Editing an antibody Fv against a Paracoccus DUF4440 protein

Our target is a DUF4440 domain-containing protein from Paracoccus, with this sequence: MADELWREEREFWLAGVAEAARKLDGSCLMAFASKGIMNRAAVVAALQSAPRWQEVTLADRASIETDEVCVLAYHATARRAGADTYRALCTTTWIRRAGDWRILQHQQTPV

Our starting antibody Fv, numbered sequentially along each chain, is: VH: QVQLQESGAEVMKPGASVKISCKATGYTLTYDYMEWVKQRPGHGLEWIGEIYPEEGNIYYNEKFKGKATFTADTSSNTAYMQLSSLTSEDSAVYYCARYRISGYYWGQGTTLTVSS VL: DIELTQSPATLSVTPGDSVSLSCRASQSINVNLHWYQQKSHESPRLLIKYVDSLLSGIPSRFSGSGSGTDFTLSINSVETEDFGMYFCQQRDVLPFTFGGGTKLEIK

In silico complex, binder last:
Amino acid sequence: MADELWREEREFWLAGVAEAARKLDGSCLMAFASKGIMNRAAVVAALQSAPRWQEVTLADRASIETDEVCVLAYHATARRAGADTYRALCTTTWIRRAGDWRILQHQQTPV
Amino acid sequence: QVQLQESGAEVMKPGASVKISCKATGYTLTYDYMEWVKQRPGHGLEWIGEIYPEEGNIYYNEKFKGKATFTADTSSNTAYMQLSSLTSEDSAVYYCARYRISGYYWGQGTTLTVSS
Amino acid sequence: DIELTQSPATLSVTPGDSVSLSCRASQSINVNLHWYQQKSHESPRLLIKYVDSLLSGIPSRFSGSGSGTDFTLSINSVETEDFGMYFCQQRDVLPFTFGGGTKLEIK
């Protein structure tokens, strides 16, 4: 299960808005240094306004998993054409809803 | 484990309506998108749209607005697509499909033949 | 709507050959391109998500590459079970759209 969620985590960085929004729990909260605390609607709006990453590496992976909660922690290195490489320490909390996983929480701390 | 079982083949006359069912087993359909896809012989695949049953959120591809209507019965774990005002262009195989973290699951397809 | 153009329409090969199938998008879809296989009388099967991510159980002879508008599915050393239709799909912008398909057939 953790291997699948690590794949889904990478896909969240790369996905178009429609696919990214489907990964979000309705009660999702995210925190970004430059954007503050965002609920699901704000996250979806932010995804629409920014270019998506073309490549991302999730390094120094750590996870804690129960039957209903999976916490991922990692170093992200993300790239896209014409921009400087982005690096952040990240956490994501995935929660199981009716047999399927959704993002409940995500945080990026630029480094 | 996860299975999507569609209703059987249909032969219909022009102008009629048909309702195709897609019964899910091995999971609860309420909390997932159910997608519908059309495939005509010698043509590619066409994405018709999707329904998210819990919130009743539906998206129709503009090409199929007025043609297709999605519903779901969460008590029977079954999704439905109704096609109205049938023409020969509606003759095709229709799939239900769902996206999951572990894969993308498809029904076996329902063959619809519309002939006078 | 985003159009996907697949080429060639048909590719005739002998088992053991290596092949490449092309998918071209009418506008950038970044890396939101997915590949399906459909064998005769079967439902489509998802092979690859996001250009190059193979689903569990898909043989390593399948690989994908590309970004933006030009994408390639490669099969290294085709096996008899690989013959069938191959479709690309974009899931970047609604409505999601498929390419017209490439038929991989035995020579």
């Amino acid at each position: 299960m953790a291997d699948e969620l690590w794949r889904e985590e990478r896909e969240f960085w790369l996905a178009g808005v429609a696919e990214a929004a489907r990964k979000l729990d309705g009660s999702c909260l995210m925190a970004f240094a430059s954007k503050g605390i965002m609920n699901r609607a704000a996250v979806v709006a932010a995804l629409q306004s920014a270019p998506r990453w073309q490549e991302v590496t999730l390094a120094d992976r750590a996870s804690i998993e129960t039957d209903e909660v999976c916490v991922l922690a990692y170093h992200a290195t993300a790239r896209r054409a014409g921009a400087d490489t982005y690096r952040a320490l990240c956490t994501t909390t995935w929660i199981r809803r009716a047999g399927d996983w959704r993002i409940l929480q995500h945080q990026q701390t630029p480094v | 484990q996860v299975q999507l079982q569609e209703s059987g083949a249909e032969v219909m006359k022009p102008g009629a309506s048909v309702k195709i069912s897609c019964k899910a087993t091995g999971y609860t359909l309420t909390y997932d998108y159910m997608e519908w896809v059309k495939q005509r012989p010698g043509h590619g695949l066409e994405w018709i749209g999707e329904i998210y049953p819990e919130e009743g959120n539906i998206y129709y591809n503009e090409k199929f607005k007025g043609k297709a209507t999605f519903t779901a019965d969460t008590s029977s774990n079954t999704a439905y697509m109704q096609l109205s005002s049938l023409t020969s262009e509606d003759s095709a195989v229709y799939y239900c499909a769902r996206y999951r973290i572990s894969g993308y699951y498809w029904g076996q397809g329902t063959t619809l033949t519309v002939s006078s | 709507d985003i159009e996907l153009t697949q080429s060639p329409a048909t590719l005739s090969v002998t088992p053991g050959d290596s092949v490449s199938l092309s998918c071209r998008a009418s506008q950038s879809i970044n890396v939101n391109l997915h590949w399906y296989q459909q064998k005769s009388h079967e439902s489509p099967r998802l092979l690859i998500k996001y250009v190059d991510s193979l689903l569990s159980g898909i043989p390593s002879r399948f690989s994908g590459s590309g970004s933006g508008t030009d994408f390639t599915l490669s099969i290294n050393s085709v096996e008899t079970e690989d013959f069938g239709m191959y479709f690309c799909q974009q899931r970047d912008v609604l409505p999601f759209t498929f390419g017209g398909g490439t038929k991989l057939e035995i020579k």

Every structure and outcome here is a model's prediction, and none has been tested by experiment.

We begin with H:Y104→D, where H: marks the binder's heavy chain; L: will mark its light chain, and target residues have no prefix. This tyrosine sits in CDR-H3 and makes no steady contact with the target. The edit is predicted to diminish binding greatly, so the start remains our working design. The model can no longer place the antibody reliably, and no contact of the old tyrosine explains why.

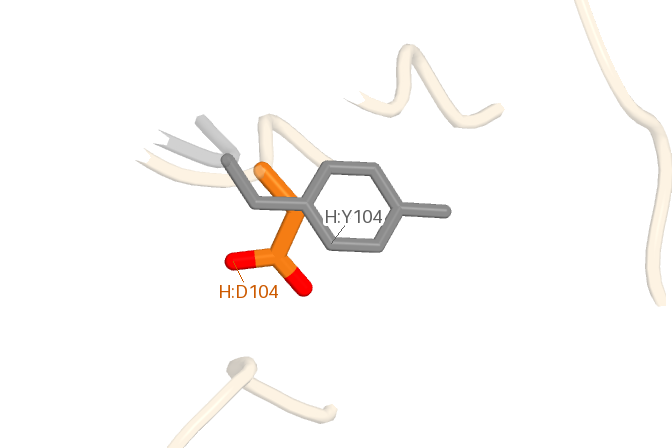
H:Y104→D, with the old side chain gray and the new one orange; target residues, blue in close-ups, are too distant to appear here. These views use one predicted model apiece and draw its polar contacts as dashes; the description keeps to bonds found in a majority of the models.

The next step is H:R100→T + H:I101→L + L:L54→R. In CDR-H3, H:R100 rests against D100, and H:I101 against E4, E8 and W101, while L:L54 in CDR-L2 just grazes R7. By the model, this variant is far less likely to bind, and we drop it. There is no dependable structure to inspect. Removing a positive charge beside D100 and adding one beside R7 could both be costly, but we cannot separate the three edits.

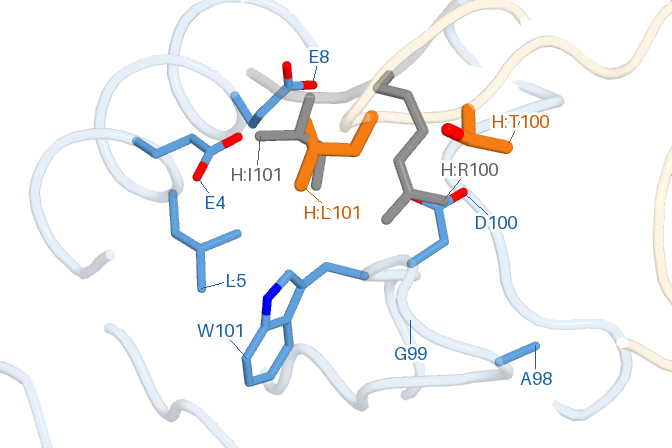
H:R100→T + H:I101→L, with target residues including E4, E8, D100 and W101.

Now take L:N30→Y, in CDR-L1. The asparagine hydrogen-bonds to the backbone of W53 and lies against Q54. The variant is predicted to bind more tightly and becomes the working design. The tyrosine gives up that hydrogen bond and lies against both R52 and Q54. Nearby, L:V31 reaches Q54 and L:N32 gains a hydrogen bond to the L14 backbone. A broad ring along the long arginine side chain is probably worth more than the small polar contact it replaces.

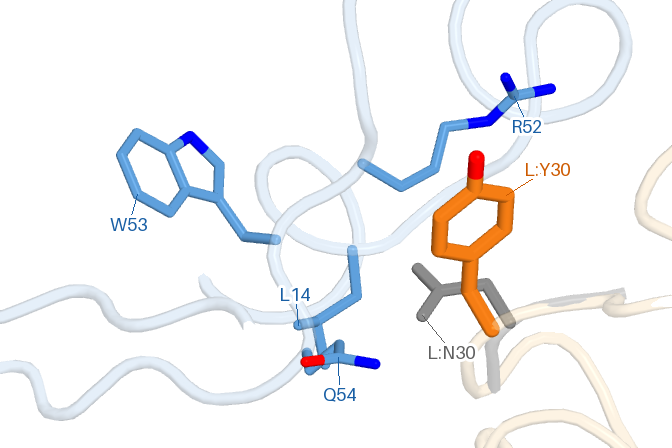
L:N30→Y beside target residues L14, R52, W53 and Q54.

Then comes H:Y33→H + L:N32→L. The tyrosine, in CDR-H1, leans on R22. The asparagine, in CDR-L1, touches A15 and hydrogen-bonds to the backbones of L14 and G16. Predicted binding is much weaker, so neither edit stays. With no trustworthy placement, we can only speculate: leucine may fit poorly against polar backbone, or the smaller histidine ring may cover R22 less well.

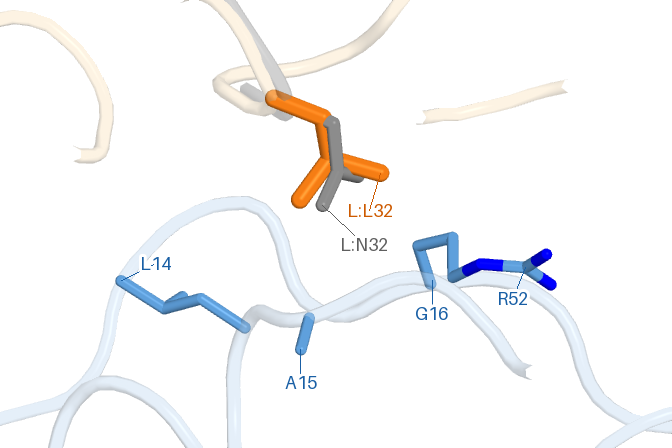
L:N32→L with target residues L14, A15, G16 and R52.

In H:Y33→M + H:E35→D, both edits concern R22, which the tyrosine touches and the CDR-H1 glutamate holds in a salt bridge. The pair is predicted to diminish binding and is set aside. Methionine still meets R22, but the aspartate has no steady partner, and L:V31 loses Q54. Aspartate is one carbon shorter and probably falls short of the arginine, though losing the aromatic ring may also matter.

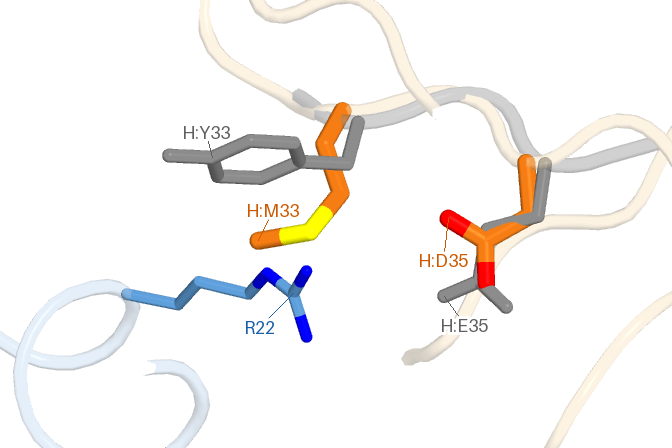
H:Y33→M + H:E35→D around target residue R22.

Consider H:R98→K + L:N32→A. In the working design, this CDR-H3 arginine forms a salt bridge with D100, and the asparagine has its contacts with L14, A15 and G16. The model makes this variant more likely to bind, and we carry both edits forward. Neither new side chain keeps a steady target contact. Instead, H:D32 gains a salt bridge to R102, and H:I101 settles against D100 with a backbone hydrogen bond. Smaller side chains may let the loops seat better, but neither edit can claim the gain alone.

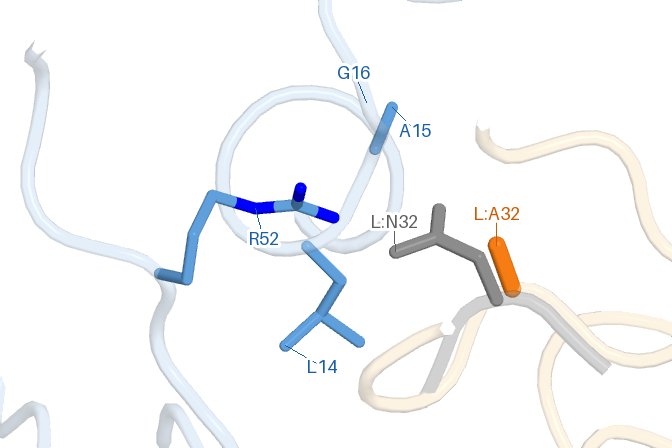
L:N32→A near target residues L14, A15, G16 and R52.

Our next step is H:R100→K + L:A32→N. The arginine touches D100 and hydrogen-bonds to the G99 backbone, while the alanine has no lasting contact. This design is predicted to bind more weakly, and we leave it. Lysine keeps the arginine's contacts and asparagine recovers its earlier ones, yet H:I101 loses its hold on D100. That indirect loss may outweigh the restored hydrogen bonds.

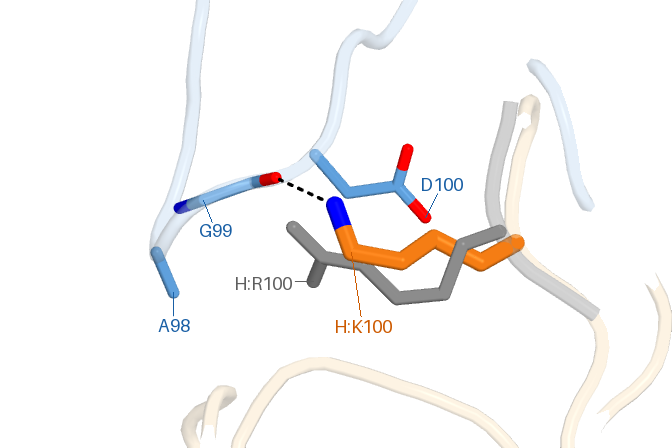
H:R100→K beside target residues A98, G99 and D100.

What about H:I101→T + L:D92→N? The isoleucine touches M1, E4, E8, D100 and W101, with backbone hydrogen bonds to R7 and D100. The aspartate, in CDR-L3, forms a salt bridge with R52. Together the edits are predicted to diminish binding sharply, and the working design stands. Threonine lies against R7 and E8 and hydrogen-bonds to E8 and E11, while L:N92 only brushes G16, V17 and R52. L:Y30 picks up P51, but E8 loses its bonds to H:Y99 and L:K49. The broken salt bridges are a plausible cause, though neither edit is tested alone.

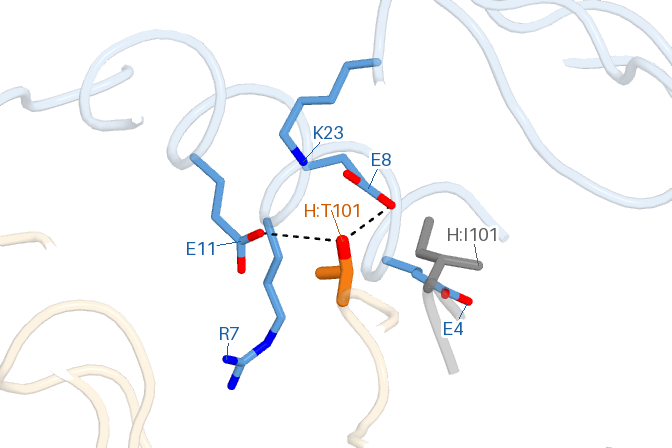
H:I101→T, with the old binder laid onto the new pose, among target residues E4, R7, E8, E11 and K23.

We turn to H:Y31→F + H:S102→Y + L:K49→R. H:Y31, in CDR-H1, touches A98 and makes a backbone hydrogen bond to R102. H:S102, in CDR-H3, skims E4, and the framework residue L:K49 forms salt bridges with E8 and E11. Predicted binding is essentially unchanged, so the edits are not kept. Phenylalanine and arginine preserve the old contacts, H:Y102 reaches M1 and E4, and L:S56 bonds to E4. Against that, L:R49 sits near the positive R7, H:Y99 loses its bond to E8, and H:I101 loses D100. The gains and losses seem to cancel.

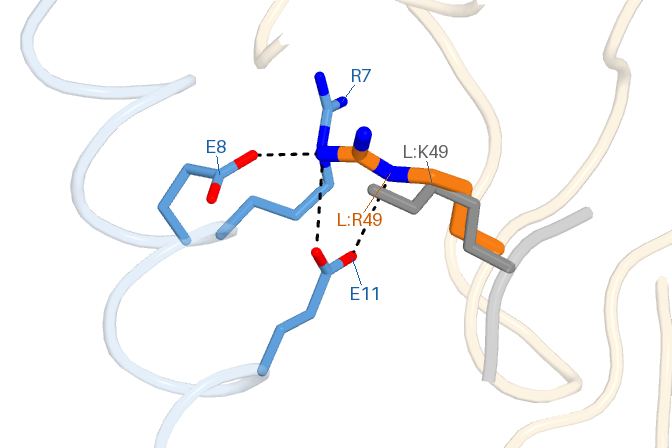
L:K49→R with target residues R7, E8 and E11.

Next is L:Y30→N, which returns the starting residue to the place where tyrosine covers R52. By the model, the result is less likely to bind, and the tyrosine stays. Asparagine still touches R52 and regains its bond to the W53 backbone, while H:I101 again loses D100. This position has now been changed alone in both directions, and both results suggest that the ring's broader surface is more useful than the hydrogen bond.

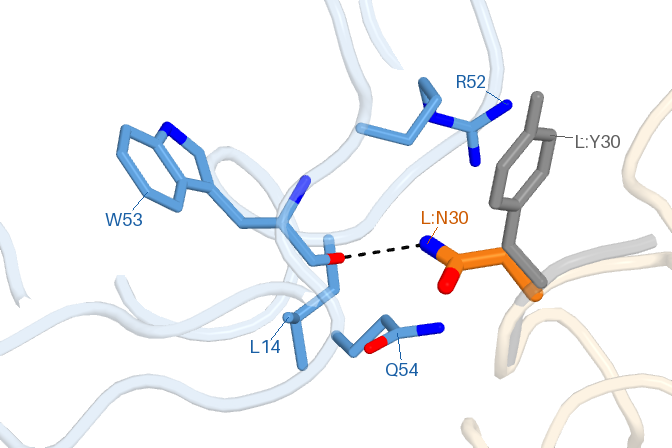
L:Y30→N beside target residues L14, R52, W53 and Q54.

The following step pairs H:R100→K + L:D92→N. The arginine contacts G99 and D100, and the aspartate pairs with R52. The variant is predicted to bind far more weakly and is discarded. The model finds no convincing arrangement for the complex. Since lysine preserved the arginine's contacts earlier, the missing charge opposite R52 is a reasonable suspect, but only a suspect.

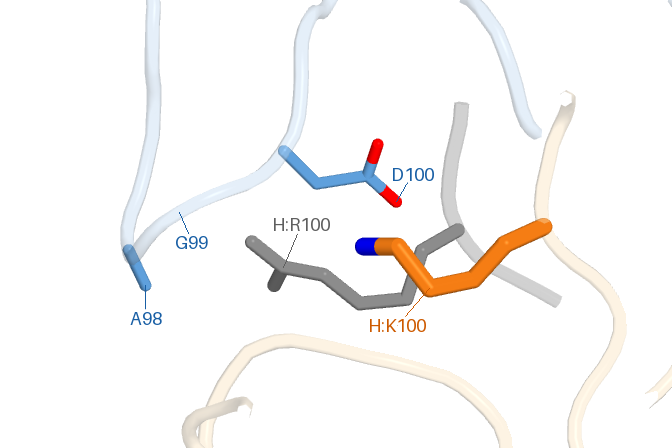
H:R100→K with target residues A98, G99 and D100.

Now we have three edits within CDR-H3, H:K98→R + H:R100→K + H:I101→T. H:K98 has no steady partner, H:R100 contacts G99 and D100, and H:I101 meets M1, E4, R7, E8, D100 and W101. The combination is predicted to boost binding and becomes the working design. The restored H:R98 makes no lasting contact, but H:K100 forms a salt bridge with D100. H:T101 nestles against R7, E8 and E11, hydrogen-bonding to both glutamates. A small hydroxyl side chain plausibly suits this charged helix, and the new bonds may offset three that vanish: H:D32 with R102, H:E35 with R22, and H:Y99 with E8. Both H:K100 and H:T101 appeared in rejected variants, so their company seems to matter.

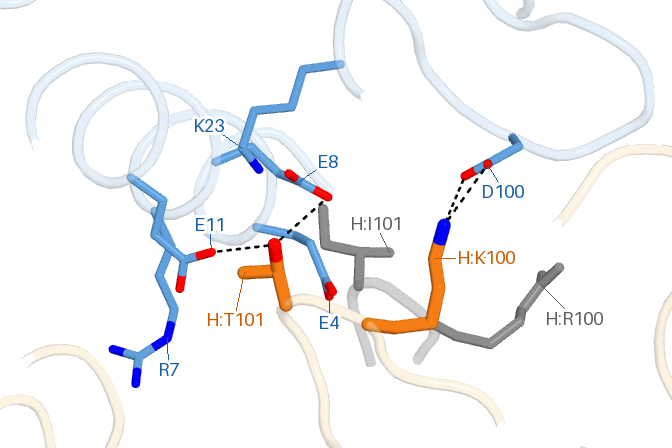
H:R100→K + H:I101→T, with the old binder laid onto the new pose, near target residues including R7, E8, E11 and D100.

On this background comes L:A32→N + L:D92→N. The alanine has no steady contact, and the aspartate still pairs with R52. The model finds binding about as likely as before, and we keep the working design. L:N32 regains L14, A15 and G16, and L:Y30 adds P51. Meanwhile the salt bridge to R52 goes, as does the one between L:D52 and R10. Perhaps the backbone hydrogen bonds make up for the lost charge pairs here.

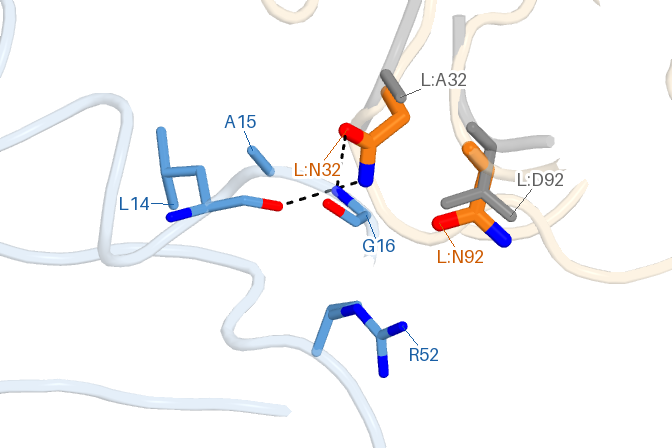
L:A32→N + L:D92→N among target residues L14, A15, G16 and R52.

Another step is H:S102→N + L:D92→W. The serine now makes no steady contact, and the aspartate is the partner of R52. These edits are predicted to diminish binding severely, and neither is kept. H:N102 finds no partner, tryptophan presses against A15, G16 and R52, and H:T101 loses E11. The added bulk probably fails to replace the salt bridge, and either edit might disturb the threonine.

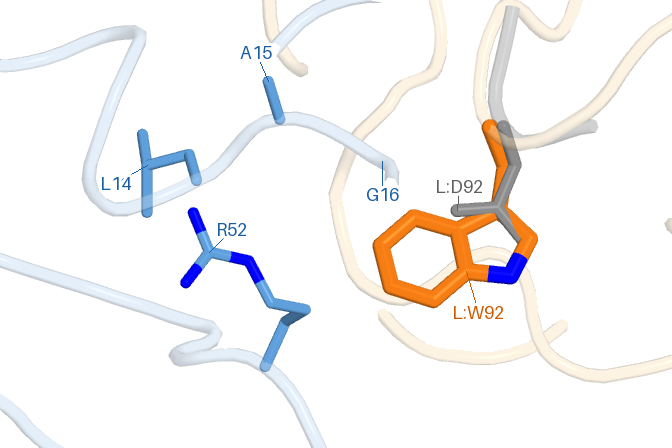
L:D92→W with target residues L14, A15, G16 and R52.

Take H:N57→T + H:Y104→D, in CDR-H2 and CDR-H3 respectively. Neither old residue has a steady contact with the target. This variant is predicted to bind more tightly, and both edits join the working design. The new residues have no steady contacts either, so the interface does not explain the gain. H:Y104→D alone was very damaging in the starting design; the difference could come from H:T57 or from the edits adopted in between.

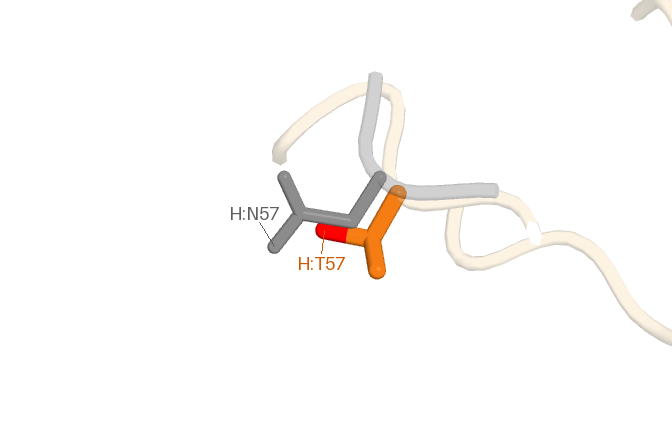
H:N57→T, with no target residue near enough to be drawn.

We move to H:K100→R + L:Y30→N + L:D92→N. The lysine pairs with D100, while the tyrosine and aspartate both engage R52. Binding becomes less likely, by the model, so we pass over this variant. Arginine keeps the D100 salt bridge, and L:N30 touches R52 and bonds to the W53 backbone, but L:N92 merely grazes G16 and V17. L:S53 also switches its hydrogen bond from R7 to R10. Taking both the ring and the negative charge away from R52 is the likeliest cost.

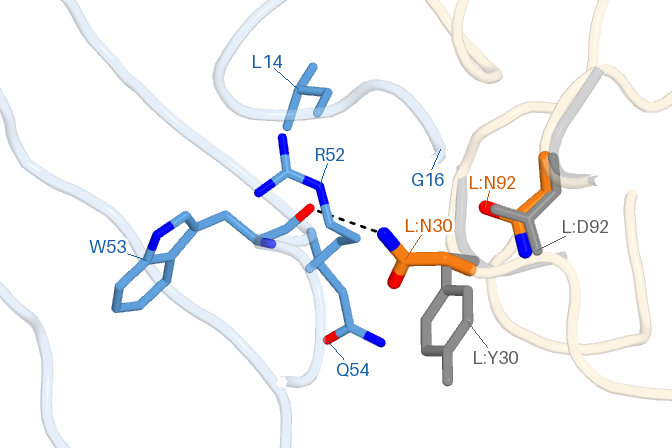
L:Y30→N + L:D92→N with target residues L14, G16, R52, W53 and Q54.

Now consider L:S53→R + L:D92→T. The serine, in CDR-L2, hydrogen-bonds to R7, and the aspartate holds R52. The design is predicted to bind much more weakly and is not adopted. The new arginine lies against R7, positive beside positive, and threonine only skims G16 and V17. The antibody shifts on the target, and L:D52 loses its salt bridge to R10. Repulsion and lost charge pairing probably both contribute.

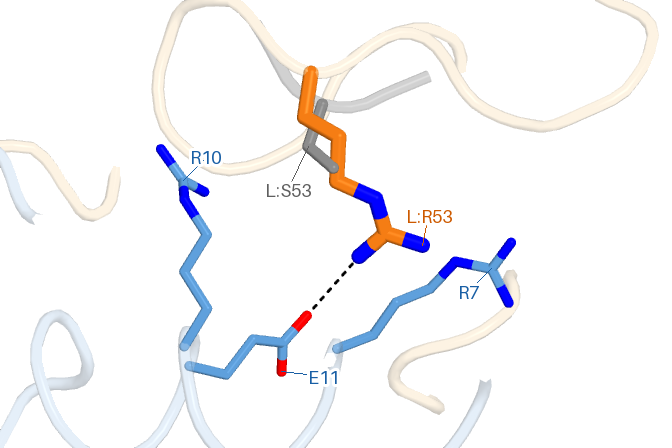
L:S53→R beside target residues R7, R10 and E11.

The best design overall therefore carries H:N57→T + H:R100→K + H:I101→T + H:Y104→D + L:N30→Y + L:N32→A. It is predicted to bind far more tightly than the start, and the model is confident in its interface.

Its sequence is: VH: QVQLQESGAEVMKPGASVKISCKATGYTLTYDYMEWVKQRPGHGLEWIGEIYPEEGTIYYNEKFKGKATFTADTSSNTAYMQLSSLTSEDSAVYYCARYKTSGDYWGQGTTLTVSS VL: DIELTQSPATLSVTPGDSVSLSCRASQSIYVALHWYQQKSHESPRLLIKYVDSLLSGIPSRFSGSGSGTDFTLSINSVETEDFGMYFCQQRDVLPFTFGGGTKLEIK

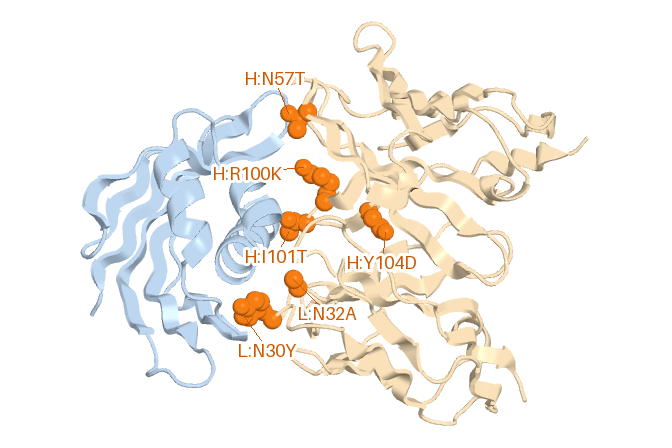
The whole final complex, with the target pale blue, the binder pale orange, and side chains that differ from the start as orange spheres.

So what does this target want from a binder? Along its charged helix, the predictions favor polar and oppositely charged partners. H:T101 hydrogen-bonds to E8 and E11, L:K49 pairs with E11, and L:D52 pairs with R10, while L:S53 and the backbone of L:L54 hold R7. Beside them, L:Y50 and L:V31 cover the nonpolar L14. The predictions also favor a positive residue at H:100, facing D100, with lysine preferred only as part of the combination with H:R98 and H:T101.

At R52, they favor an aromatic ring at L:30, the one gain established by single edits, and a negative charge at L:92. Every variant without that aspartate has weaker predicted binding, except one that restores L:N32 and breaks even, though all carry other edits too. At L:32, alanine or asparagine can serve, depending on the background. Around E19 and R22, the best design retains the rings of H:Y33 and L:F96, with salt bridges from L:R91 to E19 and from H:E50 to R22.

The predictions argue against a positive side chain at L:53 beside R7, a bulky nonpolar one at L:32 or L:92, and trimming the partners of R22, although each warning rests on combined edits. Above all, they favor judging an edit in its current setting, since extra contacts do not always raise predicted binding, and an edit rejected in one design can belong to a better one later.